A nanobody interface on a putative Bacillales NAD(P)H nitroreductase

The starting design was a 123-residue nanobody (VHH) directed at a putative NAD(P)H nitroreductase from Bacillales. All structures and binding outcomes here were predicted by a model, and none was measured in an assay.

Target sequence: MTKHTFSEHVIDVIQERRTIKRFKSDSIPVDTIKELLDVAVWAPNHKMREPWRFLLFAGEGRRKLAEAIAADIGKDNKFESGILHNPIQLLVVMEEDPRQAVWDEDFAAVSALVQNFMLAAWSKGIGTFWVTKPFLYSPKFRKCLGIQPGEKVIGMIYAGYPDVIPESRSRTPVADKLTLIDK

Starting nanobody: QVKLEESGGGSVQAGGSLRLSCAASGHISSNYIMGWFRQVPGKEREGVARIASGDGLAWYADSVRDRFTISQDNAKNTVYLQMNSLKLEDTAIYYCTLEDGVSVDDDDTKIVWGQGTQVTVSS

In silico complex, binder last:
């Protein structure tokens, strides 16, 4: 590809994307998720530290995620149905730097990656839900899934085809939050 | 309104087998989870087996995993629980469940419960 084309379609994706809480249980090929992650890693990240890694749960592998959650909060917990029903769960893991300024930069980079993933998914008709529940930080959960000391789970992302797409909510006009300093 | 019709319970000697059936009727989406919970009187209900209508992923309690098998006939919105090598501790009321419109935010999920089917295992 030798052409560079600017596209307004990205604006539509940004504005139209919805957090999806109800998914169809139809499968998503693992290769599709890998392709979306290959796009998402184009998030800006200082000094190309790429402070992220991923655990992708699909098919019967989702049972391992459910078992890790149950190790913390017990069996028959409220998250089991969502894992059983939804085709994909993705854990996004950040390598933590002990220097706060680097940590802040890396957290921003991983968060930008997650947003890229959610937008790229939406552009292909795939909904997402980014979850930050307390079990993600529990020692038992982390041990079950091999999350190492010095790593932070940024979130768990459900991915699937939307069953219900909620209505948009308006945003506060930028003018209400903007101070122009041009003098 | 969704209705669940349960069948197949009864009495059996330890080591025997039973097959439970549950058919769902009414307004049901194509995306649901069906299965069974069980309850010994005076104790909390516990999950036994559940199966997703989509990819057919089944989930089992550890105590039954190698002995019970859940299966589905999606054309009939019916699930079956094959219960082999039954033990005295399997004696309980078995409730068919249907979870329609599953939400990853659990506040939105609705569960329909069957009337319950007695399973009694004797020595």
């Amino acid at each position: 590809m030798t052409k560079h084309t600017f596209s307004e379609h990205v604006i539509d994706v940004i504005q139209e994307r919805r957090t999806i809480k109800r998914f169809k249980s139809d499968s998503i090929p693992v290769d599709t998720i890998k392709e979306l992650l290959d796009v998402a890693v184009w998030a800006p990240n200082h000094k190309m530290r790429e402070p992220w890694r991923f655990l992708l749960f699909a098919g019967e592998g989702r049972r391992k995620l459910a078992e890790a959650i149950a190790a913390d909060i017990g069996k028959d917990n409220k998250f089991e149905s969502g894992i059983l029903h939804n085709p994909i769960q993705l854990l996004v893991v950040m390598e933590e730097d002990p220097r706060q300024a680097v940590w802040d930069e890396d957290f921003a980079a991983v968060s930008a990656l997650v947003q890229n993933f959610m937008l790229a998914a939406w552009s292909k008709g795939i909904g997402t839900f980014w979850v930050t529940k307390p079990f993600l930080y529990s020692p038992k959960f982390r041990k079950c899934l091999g999350i190492q000391p010095g790593e932070k789970v940024i979130g768990m992302i459900y991915a699937g085809y939307p069953d219900v797409i909620p209505e948009s909510r308006s945003r506060t006009p930028v003018a209400d939050k903007l101070t122009l300093i041009d003098k | 309104q969704v209705k669940l019709e349960e069948s197949g319970g009864g009495s059996v000697q330890a080591g025997g087998s039973l097959r439970l059936s549950c058919a769902a009727s009414g307004h049901i989406s194509s995306n649901y989870i069906m299965g069974w919970f069980r309850q010994v009187p005076g104790k909390e209900r516990e999950g036994v087996a559940r199966i997703a209508s989509g990819d057919g992923l089944a989930w089992y309690a550890d105590s039954v995993r190698d002995r019970f098998t859940i299966s589905q006939d999606n054309a009939k919105n019916t699930v079956y629980l094959q219960m082999n090598s039954l033990k005295l501790e399997d004696t309980a009321i078995y409730y068919c469940t249907l979870e329609d419109g599953v939400s990853v935010d659990d506040d939105d999920t609705k569960i329909v419960w069957g009337q319950g089917t007695q399973v009694t295992v004797s020595s």

Numbering runs sequentially along each chain, not by an antibody scheme, and residues are the binder's unless marked as the target's.

All three CDRs met the target. In CDR1, N31 hydrogen-bonded to target S25, and I33 lay against target S81, L84 and H85. In CDR2, R50 and D55 formed salt bridges with target E80 and R62 respectively, while L57 and W59 flanked target L84. In CDR3, E99 hydrogen-bonded to target S81, V104 sat among target F23, F129 and Y158, and D105 and D106 paired with target K21 and K78. The framework also reached target K75 and D76. Each design was made from, and compared with, the best so far, called the parent.

Design 1. S29→E/L57→F/A58→T/G101→K had a favorable predicted effect on binding. In CDR2, F57 kept the leucine's contacts with target E60, R62 and L84 and added R63, plausibly because a flat ring covers long side chains well. T58 gained a backbone hydrogen bond to target R63. In CDR3, K101 rested against target R22, which glycine had only grazed, while position 29 in CDR1 still had no steady partner. No replacement could be credited alone, and all four were carried forward.

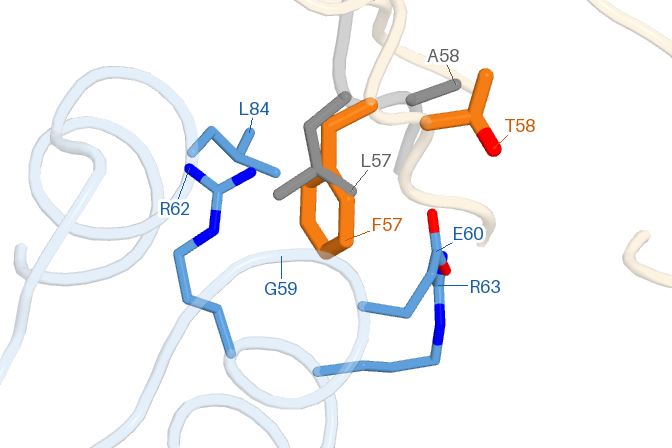
L57→F/A58→T beside target E60, R62, R63 and L84, with old side chains in gray, new ones in orange and target residues in blue. Here and below, any dashes link polar atoms that lie close in one sampled model; the text counts only contacts that most of the models share.

Design 2. For V104→A/D106→G, both in CDR3, the model estimated stronger binding. A104 kept the backbone hydrogen bond with target K21 and the contacts with target F129 and Y158, gave up packing against target K21 and F23, and gained a backbone hydrogen bond to target Y158. G106 largely let go of target K78. A smaller side chain and a more flexible neighbor may have let the loop settle better. This became the parent.

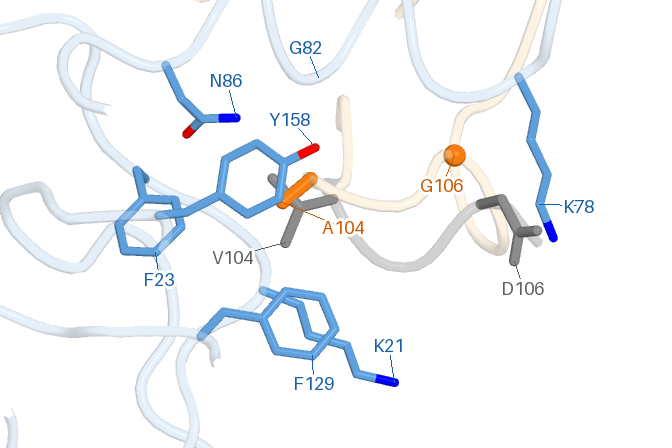
V104→A/D106→G with target K21, F23, K78, F129 and Y158.

Design 3. After N31→R/G54→S/D55→N, predicted binding was worse than the parent's. R31 traded contacts with target S25 and H85 for a salt bridge to target D163. In CDR2, S54 only brushed the surface, and neutral N55 lost the salt bridge to target R62. I33 and R50 also came away from target L84. The new charge pair apparently did not offset these losses, and the parent stayed.

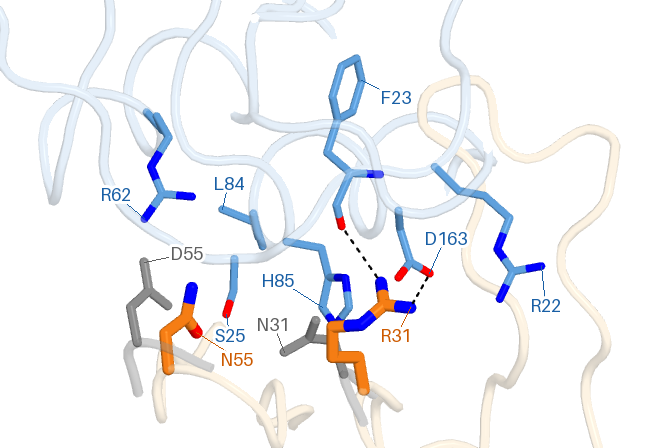
N31→R/D55→N near target S25, R62, H85 and D163.

Design 4. With K101→G/A104→V, the binder was expected to underperform the parent. G101 exchanged packing against target R22 for a backbone hydrogen bond to it. V104 reached further, touching target K21, F23, G82 and N86, but lost the hydrogen bond to target Y158, and I33 and R50 left target L84. The branched side chain may have filled its site at the expense of the wider fit. Neither replacement was kept.

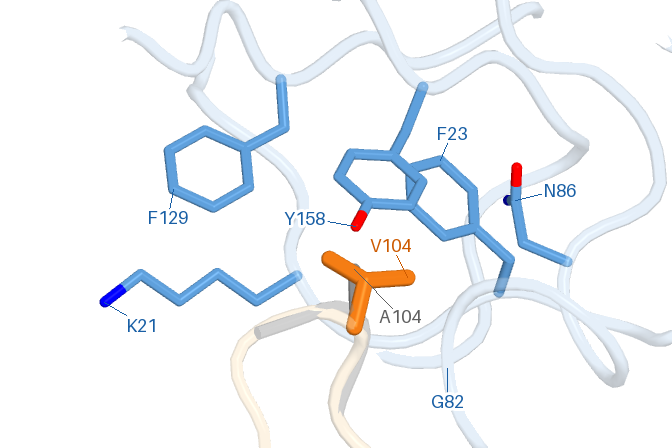
A104→V among target K21, F23, G82, N86, F129 and Y158.

Design 5. The F57→L/T58→I/D105→L variant's predicted affinity fell below the parent's. L57 no longer reached target R63, although I58 kept the backbone hydrogen bond there, a bond that needs no threonine hydroxyl. L105 nestled against target F79, F129 and V131 but could not keep the salt bridge to target K21. Losing either the ring or the charge could have explained the result, and the design was set aside.

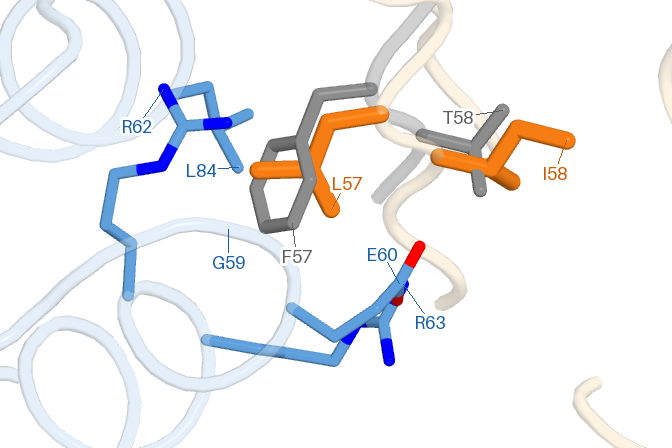
F57→L/T58→I beside target E60, R62, R63 and L84.

Design 6. The N31→R/D55→Y/E99→N variant was predicted to bind far less tightly than the parent. The model could not place it reliably, so its contacts were unknown. The replacements removed side chains that had bonded to target S25, R62 and S81, disturbing all three CDRs at once. The parent was retained.

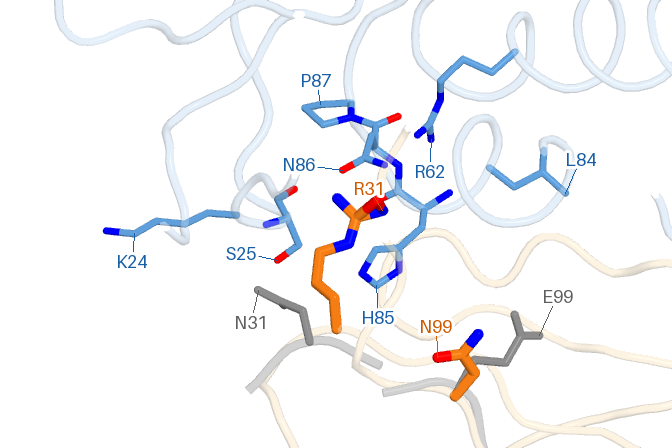
N31→R/E99→N with target S25, R62, L84 and H85.

Design 7. E99→S/K101→W/S103→T, all in CDR3, had a strongly unfavorable predicted effect. S99 lost the hydrogen bond to target S81, presumably being too short to reach. W101 added target V164 to the existing contact with target R22, and T103 leaned on target K21, whose salt bridge with D105 disappeared. The added packing seemed a poor exchange for those polar bonds, and nothing was carried forward.

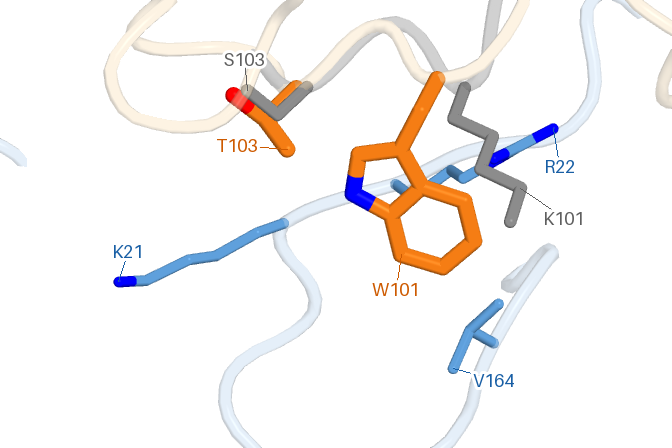
K101→W/S103→T near target K21, R22 and V164.

Design 8. For R50→Y/W59→R/E99→S, the model estimated much weaker binding and gave no dependable pose. In the parent, R50 had paired with target E80 and hydrogen-bonded to target S81, as E99 also had, while W59 covered target R63, A66, E67, E80 and L84. Removing that charge and broad ring probably undermined the grip on the target's E80–H85 helix. The parent stood.

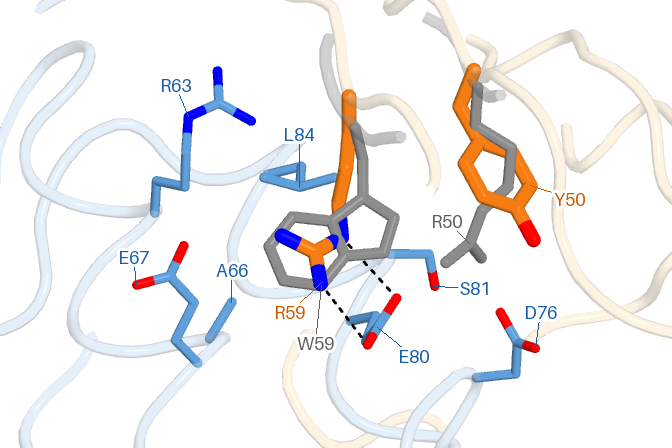
R50→Y/W59→R with target R63, D76, E80, S81 and L84.

Design 9. After E29→F/N31→D/F57→N/S103→T, predicted binding was far worse than the parent's, with no trustworthy placement. E29 and S103 had touched the target only lightly, whereas N31 had engaged target S25 and H85, and F57 the patch around target R63 and L84. A small polar asparagine was unlikely to cover that patch as the ring had, though the cause could not be isolated. The design was dropped.

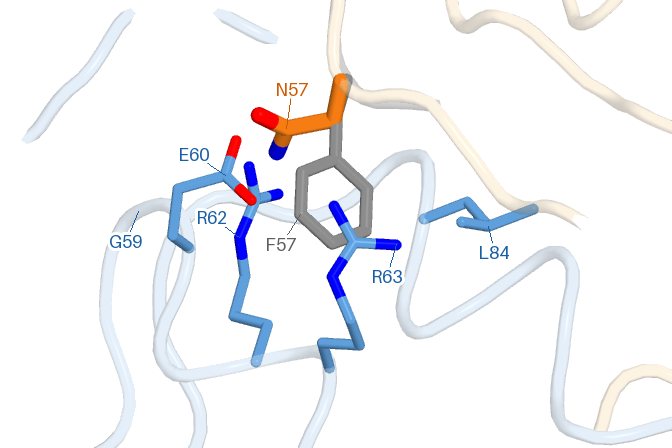
F57→N laid onto the parent's pose, beside target E60, R62, R63 and L84.

Design 10. Carrying E99→Q/D107→W in CDR3, the binder was expected to fall short of the parent. Q99 preserved the hydrogen bond to target S81, while W107 turned a salt bridge with target K78 into plain packing. Both replacements removed a negative charge from a loop facing several target lysines, a plausible cost. Neither was adopted.

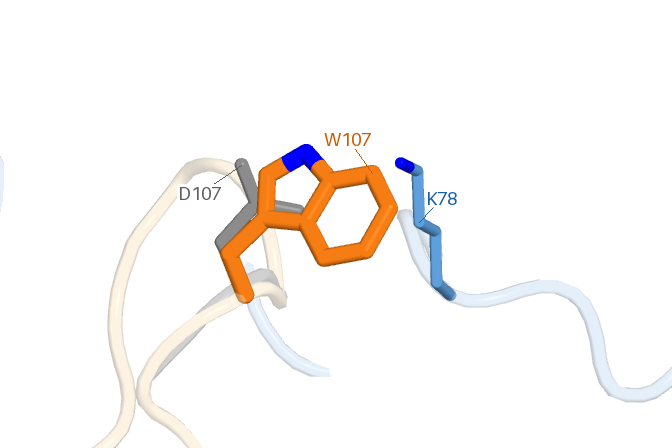
D107→W beside target K78.

Design 11. The N31→V/I33→V/K101→G variant's predicted affinity rose above the parent's. V31 gave up the hydrogen bond to target S25 and lay against target H85 and D163, while V33 and G101 made only glancing contacts. New bonds appeared elsewhere: E29 with target R22, S30 with target D163, and R50 with target D76. These apparently outweighed the losses, including the salt bridge from D55 to target R62. Compact side chains may have let CDR1 reseat, and removing K101 took a like charge away from target R22. This became the parent.

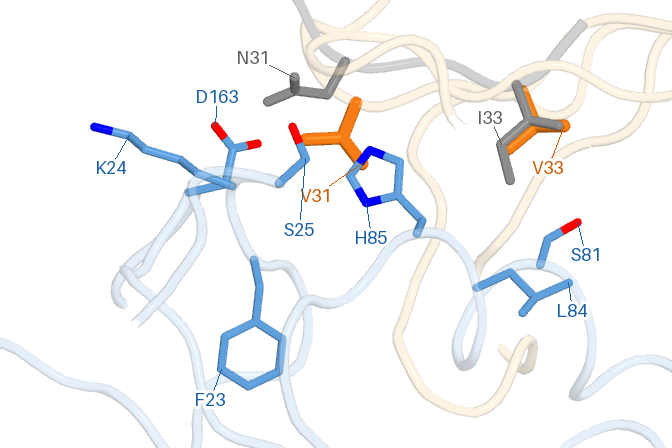
N31→V/I33→V with target S25, S81, L84, H85 and D163.

Design 12. The Y32→I/D105→N variant was predicted to bind less tightly than the parent. In CDR1, I32 lost the tyrosine's light touch on target H85, and S53 lost its hydrogen bond to that histidine. N105 still lay against target F79 and F129 but lacked the salt bridge to target K133. As in design 5, this suggested that the charge at 105 mattered. The parent was unchanged.

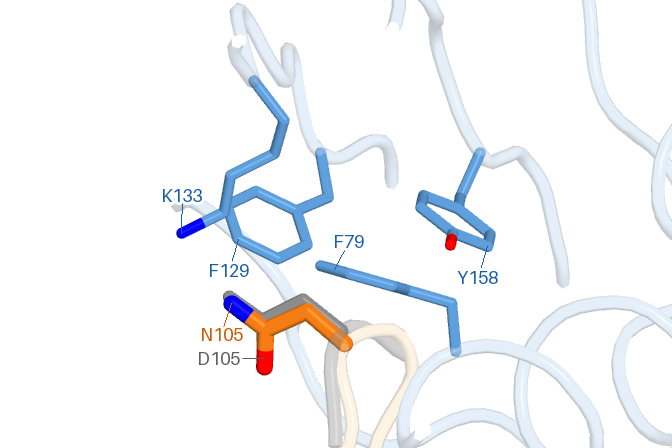
D105→N among target F79, F129, K133 and Y158.

Design 13. V31→L/R50→N/W59→F/D107→S had a strongly unfavorable predicted effect, and the pose was too uncertain to read. The replacements removed the charges that had paired R50 with target D76 and E80, and D107 with target K78. They also shrank the ring over target L84 and enlarged the residue beside target H85. Any of these could have contributed, and none was kept.

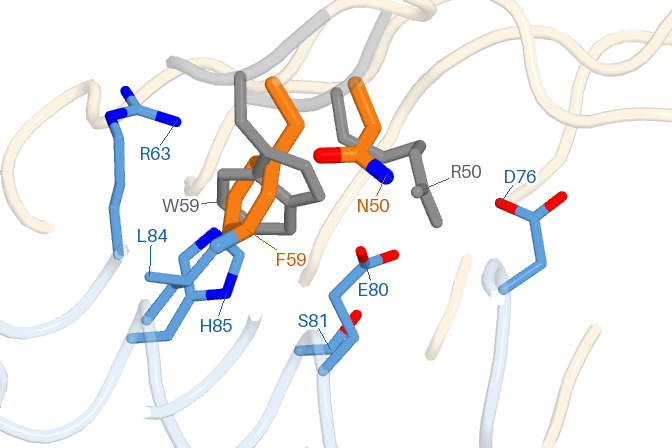
R50→N/W59→F near target D76, E80, S81 and L84.

Design 14. For V31→N/A104→V, which restored two starting residues, the model estimated much weaker binding. N31 kept target H85 but lost target D163. V104 again packed against target K21 and lost the hydrogen bond to target Y158, while neighboring D105 left target F79 and switched from target K133 to K21. This fitted the idea that valine displaced the loop, although such modest contact changes did not fully explain the drop. The parent remained.

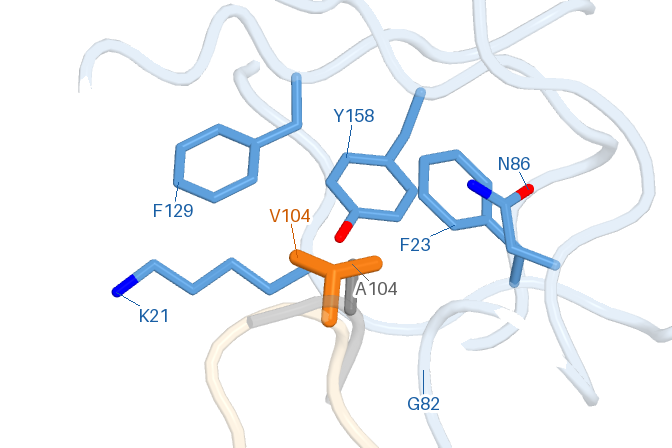
A104→V beside target K21, F23, F129 and Y158.

Design 15. After Y32→H/R50→W/W59→S, predicted binding was far below the parent's, and no reliable pose emerged. Y32 had been peripheral. Tryptophan at 50 could not supply a positive charge to target D76 and E80, and serine at 59 offered little to cover target E80, S81 and L84. The design was not taken further.

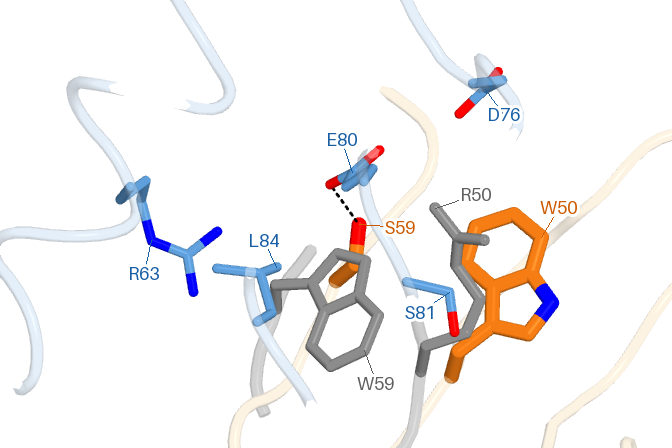
R50→W/W59→S with target D76, E80, S81 and L84.

Design 16. With V102→Q/A104→V in CDR3, the binder was expected to trail the parent badly. Q102 left target S81, touched target H85 and made a backbone hydrogen bond to target R22. V104 once more lacked the bond to target Y158. V31 lost target D163 and S53 lost target H85, and regained CDR2 contacts with target R62 apparently did not compensate. Both replacements were discarded.

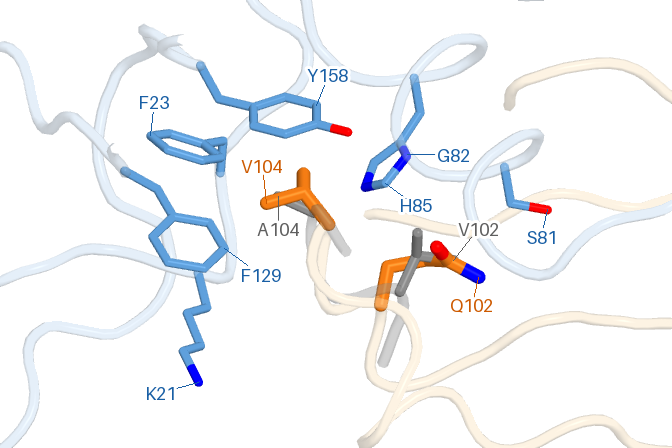
V102→Q/A104→V with target K21, F23, S81, H85, F129 and Y158.

Design 11 was the best overall, with a confidently modelled interface and far better predicted binding than the start. It carried S29→E/N31→V/I33→V/L57→F/A58→T/V104→A/D106→G, with position 101 back at glycine.

Final nanobody: QVKLEESGGGSVQAGGSLRLSCAASGHIESVYVMGWFRQVPGKEREGVARIASGDGFTWYADSVRDRFTISQDNAKNTVYLQMNSLKLEDTAIYYCTLEDGVSADGDDTKIVWGQGTQVTVSS

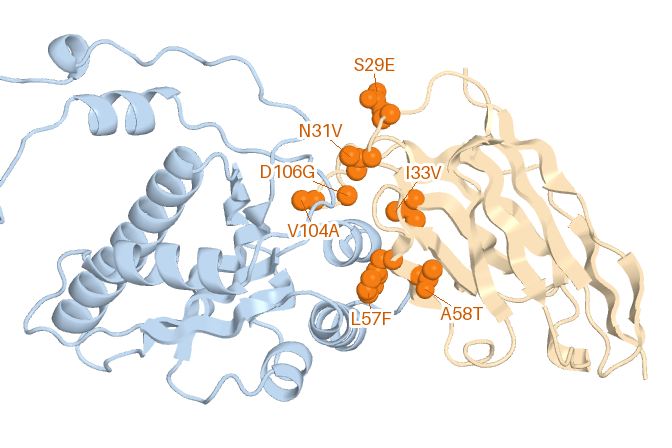
The final complex, with the target in pale blue, the binder in pale orange and side chains that differ from the start as orange spheres.

Because replacements always came in groups, each preference was an inference. Over the target's E80–H85 helix and the nearby R63, the predictions favored a positive R50 facing target D76 and E80, and broad aromatic rings at 57 and 59. R50 and W59 were only ever replaced together, and the pose became unreliable each time. In CDR1, they favored compact valines at 31 and 33 beside target H85, with E29 pairing with target R22.

In CDR3, the predictions favored E99 toward target S81, a small A104 whose backbone could bond to target K21 and Y158, and acidic D105 and D107 toward target K133 and K78. Positions 101 and 106 could be glycine. The things to avoid were valine at 104, arginine at 31, smaller side chains at 57 and 59, and trading the charges at 50, 99, 105 or 107 for neutral residues, even where that added packing.